Scientist: The target is the putative catalytic core domain-containing protein of the NTP pyrophosphohydrolase MazG type, from Rothia.

Its sequence is: MLKNDDYVYDMRDDDYYPPHLVQKVADELRKFDELLEAGERDPQKIQARADEVTKNINTLADEFDEEDSEIETVARESIAETFYLILKEYGLEEDFDIEELIAERDW

The starting nanobody, numbered sequentially rather than by an antibody scheme, is: DVQLVESGGGLVQAGGSLRLSCAASGFTFSDYNMYWGRQAPGKGREWVSDIRRIRGHTYYASSVKGRFTISRDNAKNTLYLQMNNLKPEDTALYYCVKERMDSSFKIDEVWGQGTQVTVSS

Predicted complex (target, then binder):
Amino acid sequence: MLKNDDYVYDMRDDDYYPPHLVQKVADELRKFDELLEAGERDPQKIQARADEVTKNINTLADEFDEEDSEIETVARESIAETFYLILKEYGLEEDFDIEELIAERDW
Amino acid sequence: DVQLVESGGGLVQAGGSLRLSCAASGFTFSDYNMYWGRQAPGKGREWVSDIRRIRGHTYYASSVKGRFTISRDNAKNTLYLQMNNLKPEDTALYYCVKERMDSSFKIDEVWGQGTQVTVSS
Repeated sequence: MLKNDDYVYDMRDDDYYPPHLVQKVADELRKFDELLEAGERDPQKIQARADEVTKNINTLADEFDEEDSEIETVARESIAETFYLILKEYGLEEDFDIEELIAERDW
Repeated sequence: DVQLVESGGGLVQAGGSLRLSCAASGFTFSDYNMYWGRQAPGKGREWVSDIRRIRGHTYYASSVKGRFTISRDNAKNTLYLQMNNLKPEDTALYYCVKERMDSSFKIDEVWGQGTQVTVSS
């Protein structure tokens, strides 16, 4: 599994992003990593977990806005790259298209 | 023209060390994520280690954690892989890869020609 600081690394130590909200995003991404670490390989179950994580991050986007922040281009890329890096760790990066994996996003 | 030229491979006994280099040209090196991939005989390509363009954060495949260290020197346009405690299963053609995710989350990659690492028992 990735270390805690590996989730959305590019959002960390950046004053634009509230640290407690960055940690909430990281906690959601960890749920995806945990599924794969546990050995799940059914594509439908992997997609369902990615949808859950993505929808929870959609909810967090409102919290960013309330704290004068935003899930914008840098954050969007950092979240997508974290999904990609998780998949690479388990050799699954060619089995999923990132845009399709996180298609439920509103950010 | 993008060019990625790997060097530093060779024949080494198990437990030995090698340092790979990748000289990059034809693009703004600091704007890109870089990683090492490898291909063992009769197997598909495998991601080994990764270094991000922003702040140089690093990632490792579980099979190489604690033995391999990726680094980059943006002033020299060079990517490195320090390989310690080499094992026969590390035998592969090692590739330098330039990578960036676009705004549609598509992965754009350019692969070098590779450098052979052979670990004898």

Colleague: All the structures and binding effects we discuss are computed predictions, not measurements.

Scientist: Is H57R+D108T in the binder expected to enhance or reduce affinity?

Colleague: It's expected to reduce it, so the starting design remains our reference, the best so far. In CDR2, H57 hydrogen-bonds to target D6 and rests against target Y9. Arginine keeps the Y9 contact and forms a salt bridge with D6. Position 108 in CDR3 has no lasting target contact either way. These contacts don't explain the loss, and this variant can't separate the replacements.

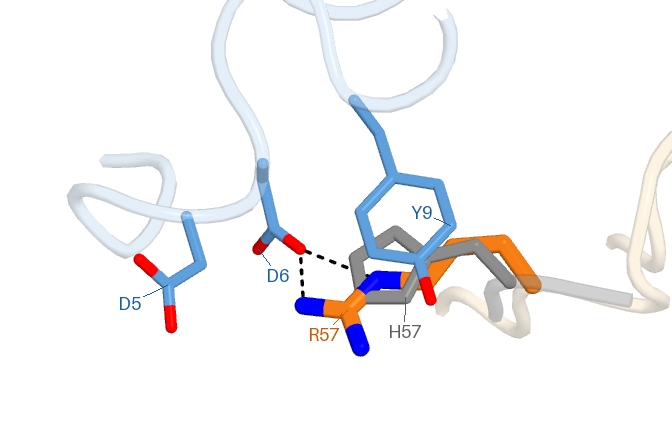
Binder H57R near target D5, D6 and Y9, with the old side chain gray, the new one orange and target residues blue. In every panel, a dashed line is a polar contact in that particular model; only those that persist from model to model count as bonds in the text.

Scientist: What impact does E109K have on binding strength?

Colleague: Predicted binding strength increases, and this becomes the reference. Lysine at this CDR3 position keeps the hydrogen bond to target Y84 and adds a salt bridge to target E94. A positive charge probably suits that acidic neighbour better than a negative one. Elsewhere, binder R55 gains a salt bridge to target D10, and binder E99 a hydrogen bond to target Y84.

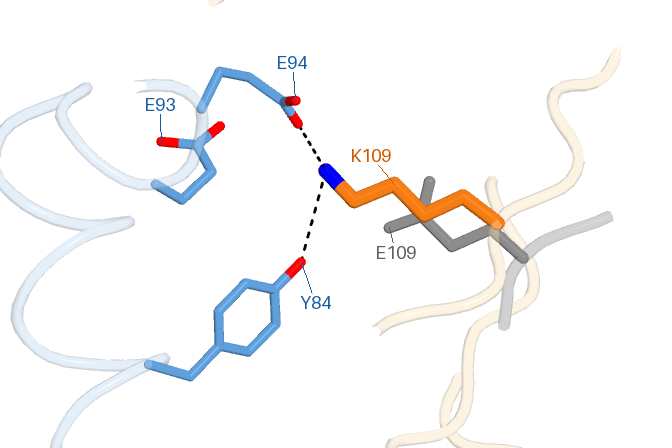
Binder E109K with target Y84, E93 and E94.

Scientist: Is binding impaired by N33G+I107G?

Colleague: Yes, severely in the prediction, so neither is kept. N33 in CDR1 only grazes target E81, while I107 in CDR3 lies against target Y84. Neither glycine holds a contact, and binder M101 also loses touch with target A80. Lost packing and floppier loops are plausible causes, though I can't divide the blame.

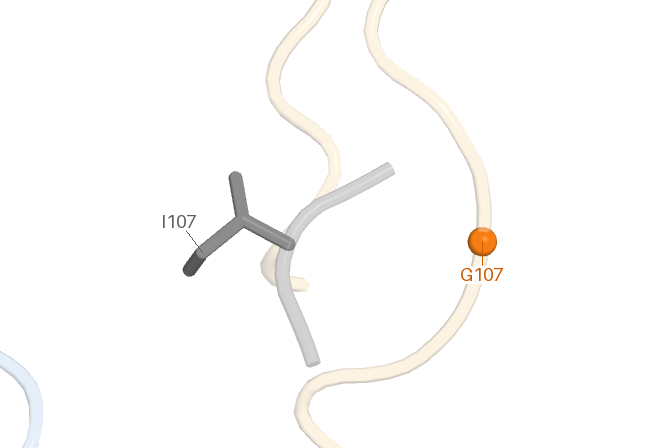
Binder I107G, with the old binder laid onto the new pose and no target residue close enough to draw.

Scientist: Is complex formation favoured or disfavoured by N33H+E99Y in the binder?

Colleague: Disfavoured, as modelled, and the reference stands. H33 gains a hydrogen bond to target E81. In CDR3, tyrosine still touches target Y84, but it loses the glutamate's hydrogen bond to that residue and its salt bridge to target K88. The bridge from binder R55 to target D10 goes too. Those losses may outweigh whatever histidine offers.

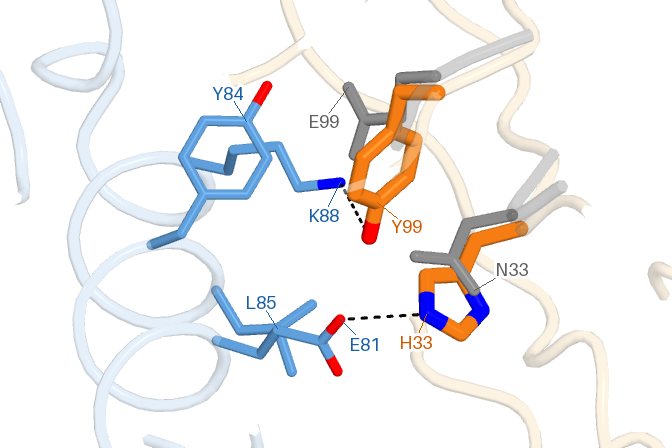
Binder N33H+E99Y with target E81, Y84, L85 and K88.

Scientist: Tighter or looser binding after H57K?

Colleague: Neither, really, by prediction, so histidine stays. Lysine keeps the contact with target Y9 and trades the hydrogen bond to target D6 for a salt bridge. Pairing charges means partly stripping them of water, which may cancel the added attraction.

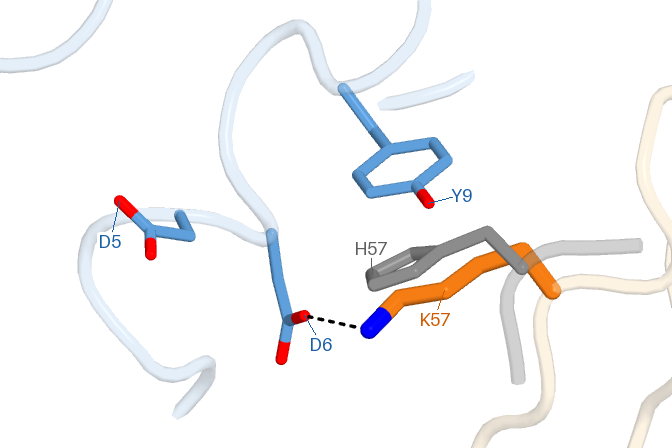
Binder H57K with target D5, D6 and Y9.

Scientist: Should we expect R55N to raise or lower affinity?

Colleague: It's expected to raise it, and N55 joins K109 in the reference. In CDR2, R55 lies against target Y9 and D13 and forms salt bridges with target D10 and D13. The shorter, neutral asparagine keeps the Y9 contact and hydrogen-bonds to D10. The contacts alone don't show why giving up those bridges helps.

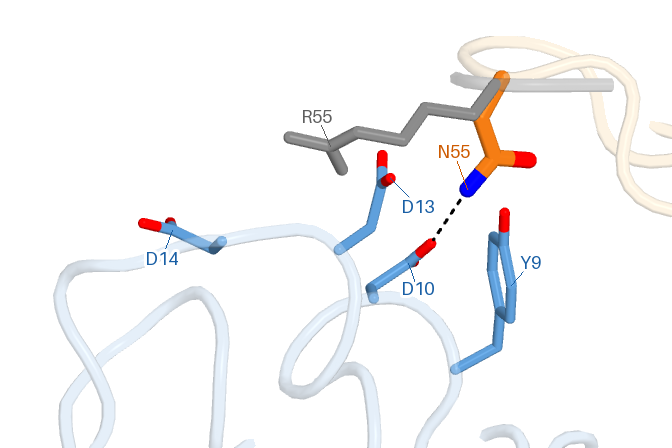
Binder R55N with target Y9, D10, D13 and D14.

Scientist: How does N33D+Y59L affect binding strength?

Colleague: Computed binding strength increases greatly, and both are carried forward. In CDR2, Y59 sits against target D6 and L85, whereas leucine sits against target L2 and D6. Nearby contacts shift: binder R52 meets target Y9, binder I54 meets target D10, and binder N55 leaves both to hydrogen-bond with target D13. The smaller leucine may let the loop settle better. D33, however, puts a negative charge near target E81, which would normally repel, so the contacts explain the gain only partly, and neither replacement can be credited alone.

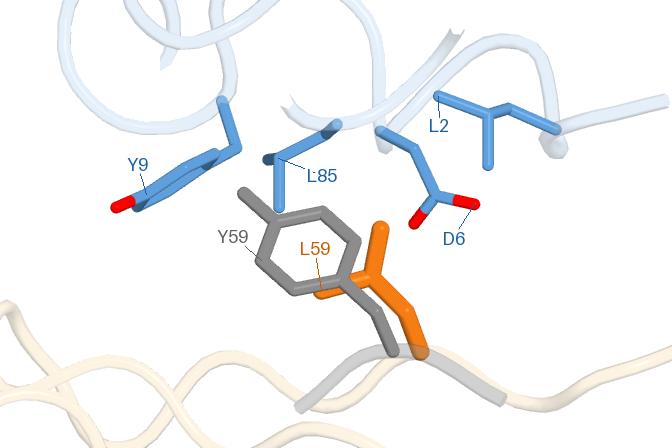
Binder Y59L with target L2, D6, Y9 and L85.

Scientist: Does D50W+H57K impair binding?

Colleague: Yes, predicted binding is greatly impaired, and the reference is unchanged. D50 in CDR2 forms a salt bridge with target K88, and tryptophan replaces that with bulk against target L85 and K88. Binder Y35 loses contact with K88, and framework W47 with target E89. K57 bridges to target D6 but lacks the contact with target Y9. Since H57K alone makes little difference on an earlier reference, I suspect D50W, although it isn't isolated.

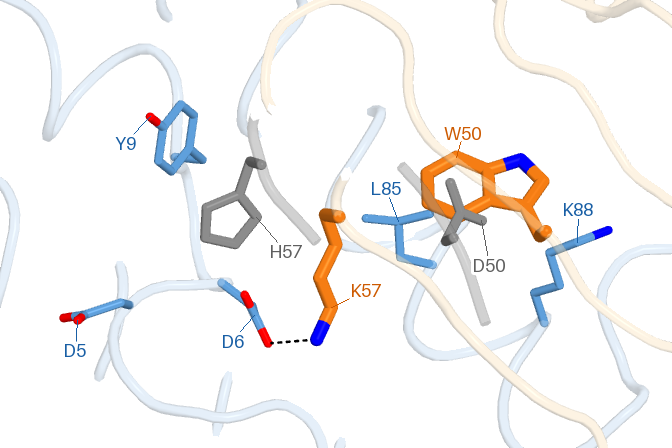
Binder D50W+H57K with target D5, D6, Y9, L85 and K88.

Scientist: Does D33F+R53Q favour or disfavour the complex?

Colleague: It's predicted to disfavour it strongly, so both are dropped. F33 removes the like charge near target E81 but only brushes target L85 and K88. In CDR2, glutamine loses R53's faint contact with E81. Binder I54 and N55 also lose their contacts with target D10 and D13, respectively. The large ring may disturb CDR2, or losing a positive charge near an acidic surface may matter.

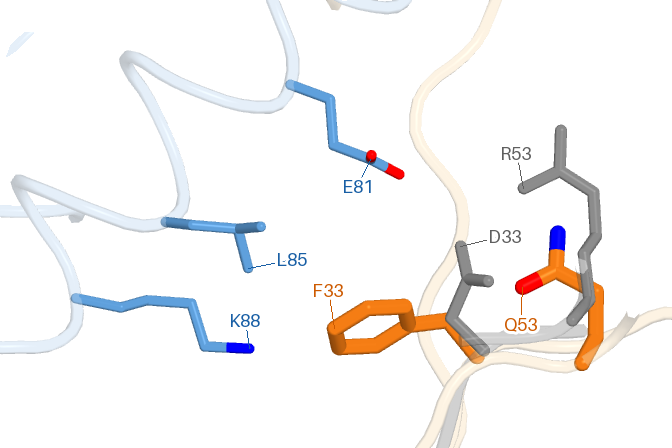
Binder D33F+R53Q with target E81, L85 and K88.

Scientist: Is binding tighter or looser with Y35F?

Colleague: Neither, as modelled, and the reference keeps tyrosine. Both rings at this CDR1 position lean on target K88, and binder I54 picks up a contact with target Y9. The hydroxyl appears to contribute little.

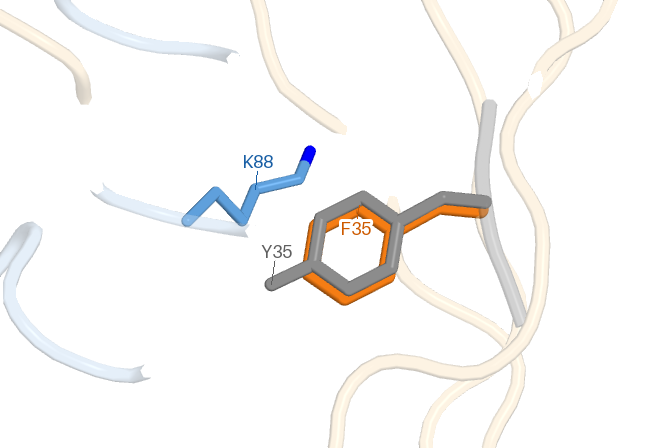
Binder Y35F with target K88.

Scientist: Is F105L+I107F expected to be affinity-enhancing or affinity-reducing?

Colleague: Expected to be neither, so it isn't adopted. F105 in CDR3 spreads across target R76, E77, A80, I98, E99, I102 and R105. Leucine keeps the largely nonpolar part of that patch but no longer reaches R76, E77 or R105. F107 touches target Y84 as isoleucine does, while binder M101 shifts from target Y84 and I98 toward E77. These sites may accept different hydrophobic shapes, or the replacements may offset each other.

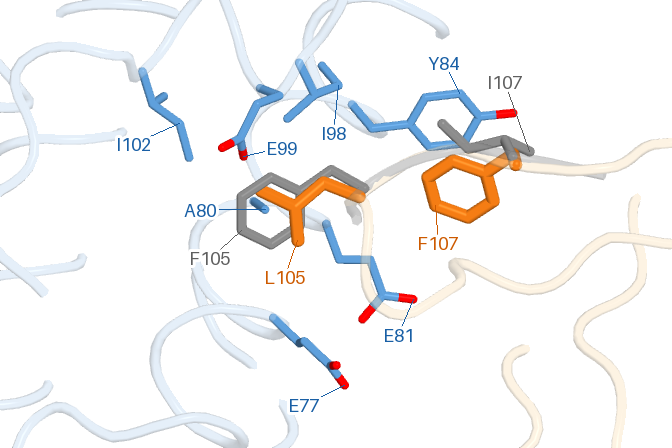
Binder F105L+I107F with target E77, A80, E81, Y84, I98, E99 and I102.

Scientist: What does H57R by itself do to binding strength?

Colleague: Predicted binding strength decreases, so H57 remains. Arginine stays against target Y9, forms salt bridges with target D6 and D13, and hydrogen-bonds to the backbone of target D5. Yet binder I54 loses its contact with target D10. Since lysine is tolerated earlier, charge alone is an unlikely culprit; accommodating the broad guanidinium group may cost more than its contacts return.

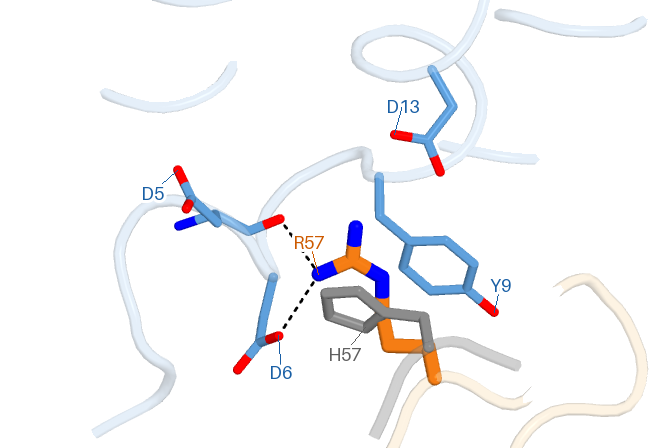
Binder H57R with target D5, D6, Y9 and D13.

Scientist: Is binding impaired by going back with N55R?

Colleague: No, it's predicted to be preserved, and the reference retains N55. Its hydrogen bond to target D13 simply becomes a salt bridge. Asparagine's earlier advantage thus seems to depend on its surroundings, which now include binder D33 and L59.

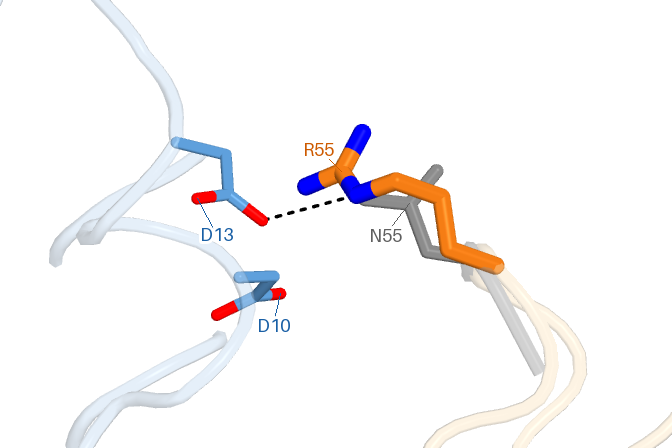
Binder N55R with target D10 and D13.

Scientist: Is complex formation favoured or disfavoured by R52F+I107G?

Colleague: Heavily disfavoured in the prediction, and the variant is set aside. In the reference, R52 in CDR2 rests on target Y9 and forms a salt bridge with target E81, despite lying near the positive target K88, and binder I107 touches target Y84. The variant can't be placed reliably on the target, so its contacts are unknown. Phenylalanine cannot form that bridge and glycine has no side chain to pack, so either could contribute.

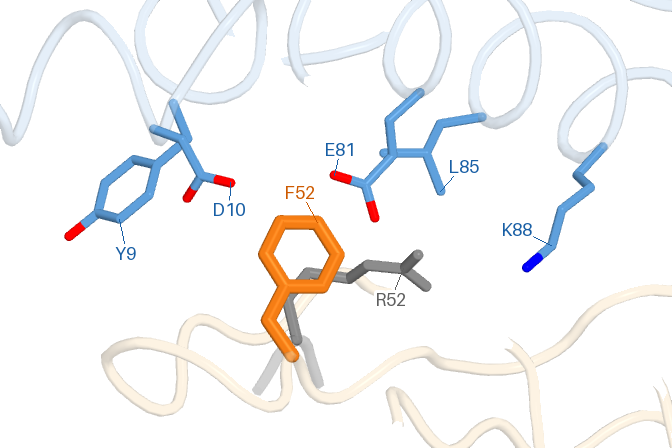
Binder R52F with target Y9, D10, E81, L85 and K88.

Scientist: Tighter or looser after M101L?

Colleague: Computed binding is about the same, and methionine stays. M101 in CDR3 reaches target A80, E81, Y84 and I98. The shorter, branched leucine keeps only A80 and E81, and binder F105 loses touch with target E77. That smaller hydrophobic footprint appears sufficient in this setting.

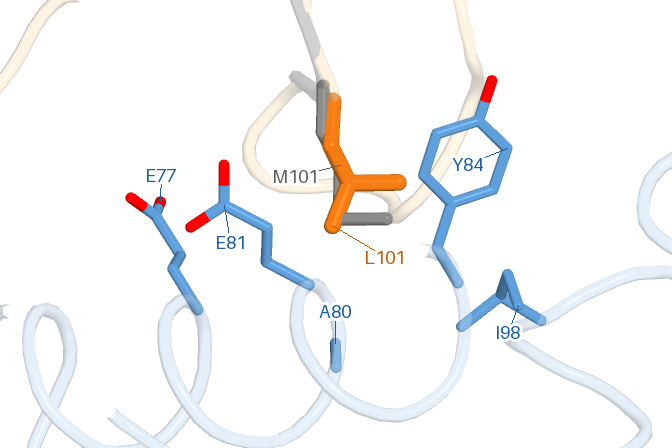
Binder M101L with target E77, A80, E81, Y84 and I98.

Scientist: And is H57R+M101L expected to enhance or reduce affinity?

Colleague: Expected to reduce it sharply, so the reference holds. R57 contacts target D5, D6 and Y9, but without the bridge to target D13 that it makes as a lone replacement. Binder I54 again loses target D10, and L101 again loses target Y84 and I98. The pair fares worse than either alone, which suggests that thinner CDR3 packing matters more once CDR2 is disturbed.

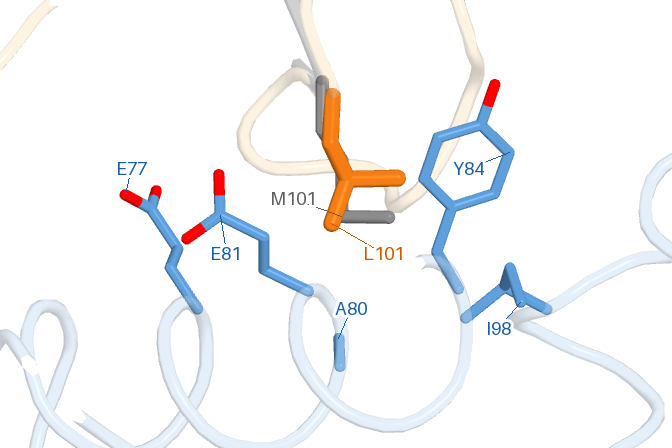
Binder M101L in the paired variant, with target E77, A80, E81, Y84 and I98.

Scientist: What is the impact of the binder replacement E99V on binding strength?

Colleague: Modelled binding strength falls steeply, so glutamate is retained. Valine loses the salt bridge to target K88 and the hydrogen bond to target Y84, which it scarcely reaches. Binder R52 and I54 also lose their packing against target Y9 and D10, respectively. Together with the earlier tyrosine variant, this points to a need for glutamate's charge and reach.

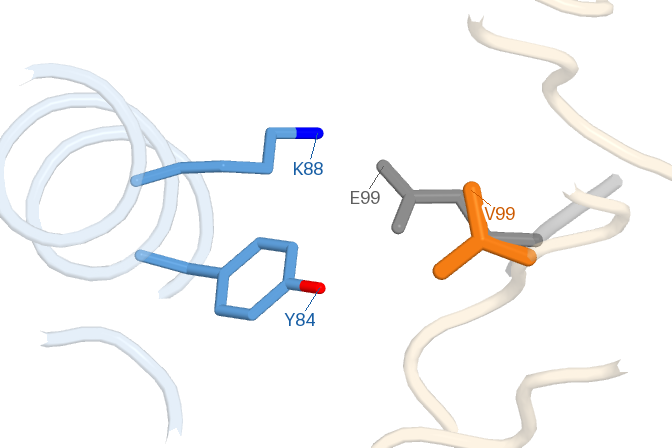
Binder E99V with target Y84 and K88.

Scientist: Which design comes out best overall?

Colleague: The one carrying N33D+R55N+Y59L+E109K. It's predicted to bind far better than the start, with a confidently modelled interface.

Its sequence is: DVQLVESGGGLVQAGGSLRLSCAASGFTFSDYDMYWGRQAPGKGREWVSDIRRINGHTLYASSVKGRFTISRDNAKNTLYLQMNNLKPEDTALYYCVKERMDSSFKIDKVWGQGTQVTVSS

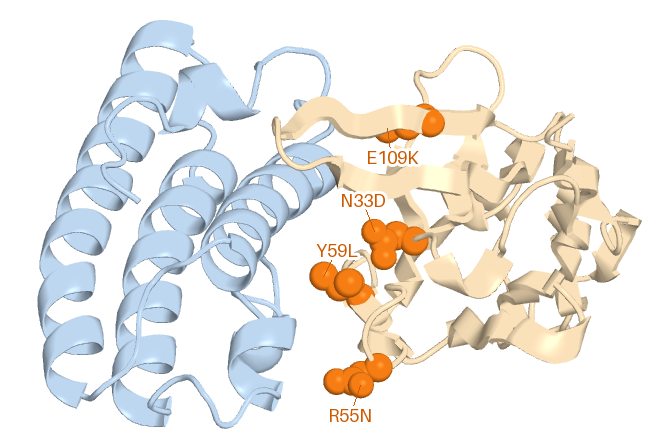
The whole final complex, with the target pale blue, the binder pale orange and the side chains that differ from the start as orange spheres.

Scientist: So what does this target want from a binder?

Colleague: The predictions favour charges matched to particular partners: acidic binder D50 and E99 at target K88, binder R52 at target E81, and binder K109 beside target E93 and E94. They also favour hydrophobic side chains at binder 101, 105 and 107, covering target A80, Y84, I98 and I102, with some freedom of shape. Either tyrosine or phenylalanine serves at binder 35.

Facing the target's N-terminal stretch, they favour histidine at binder 57, with lysine tolerated on an earlier reference, and a polar partner for target D13 at binder 55. Binder L59 and D33 are favoured as a pair.

They argue against arginine at binder 57 and against losing the acid at binder 99. Glycine at binder 107 or 33, aromatic rings at 33, 50 or 52, and glutamine at 53 also call for caution, though each appears only in combination. An extra salt bridge is not enough to justify a replacement, because predicted binding can stay level or fall even as one forms.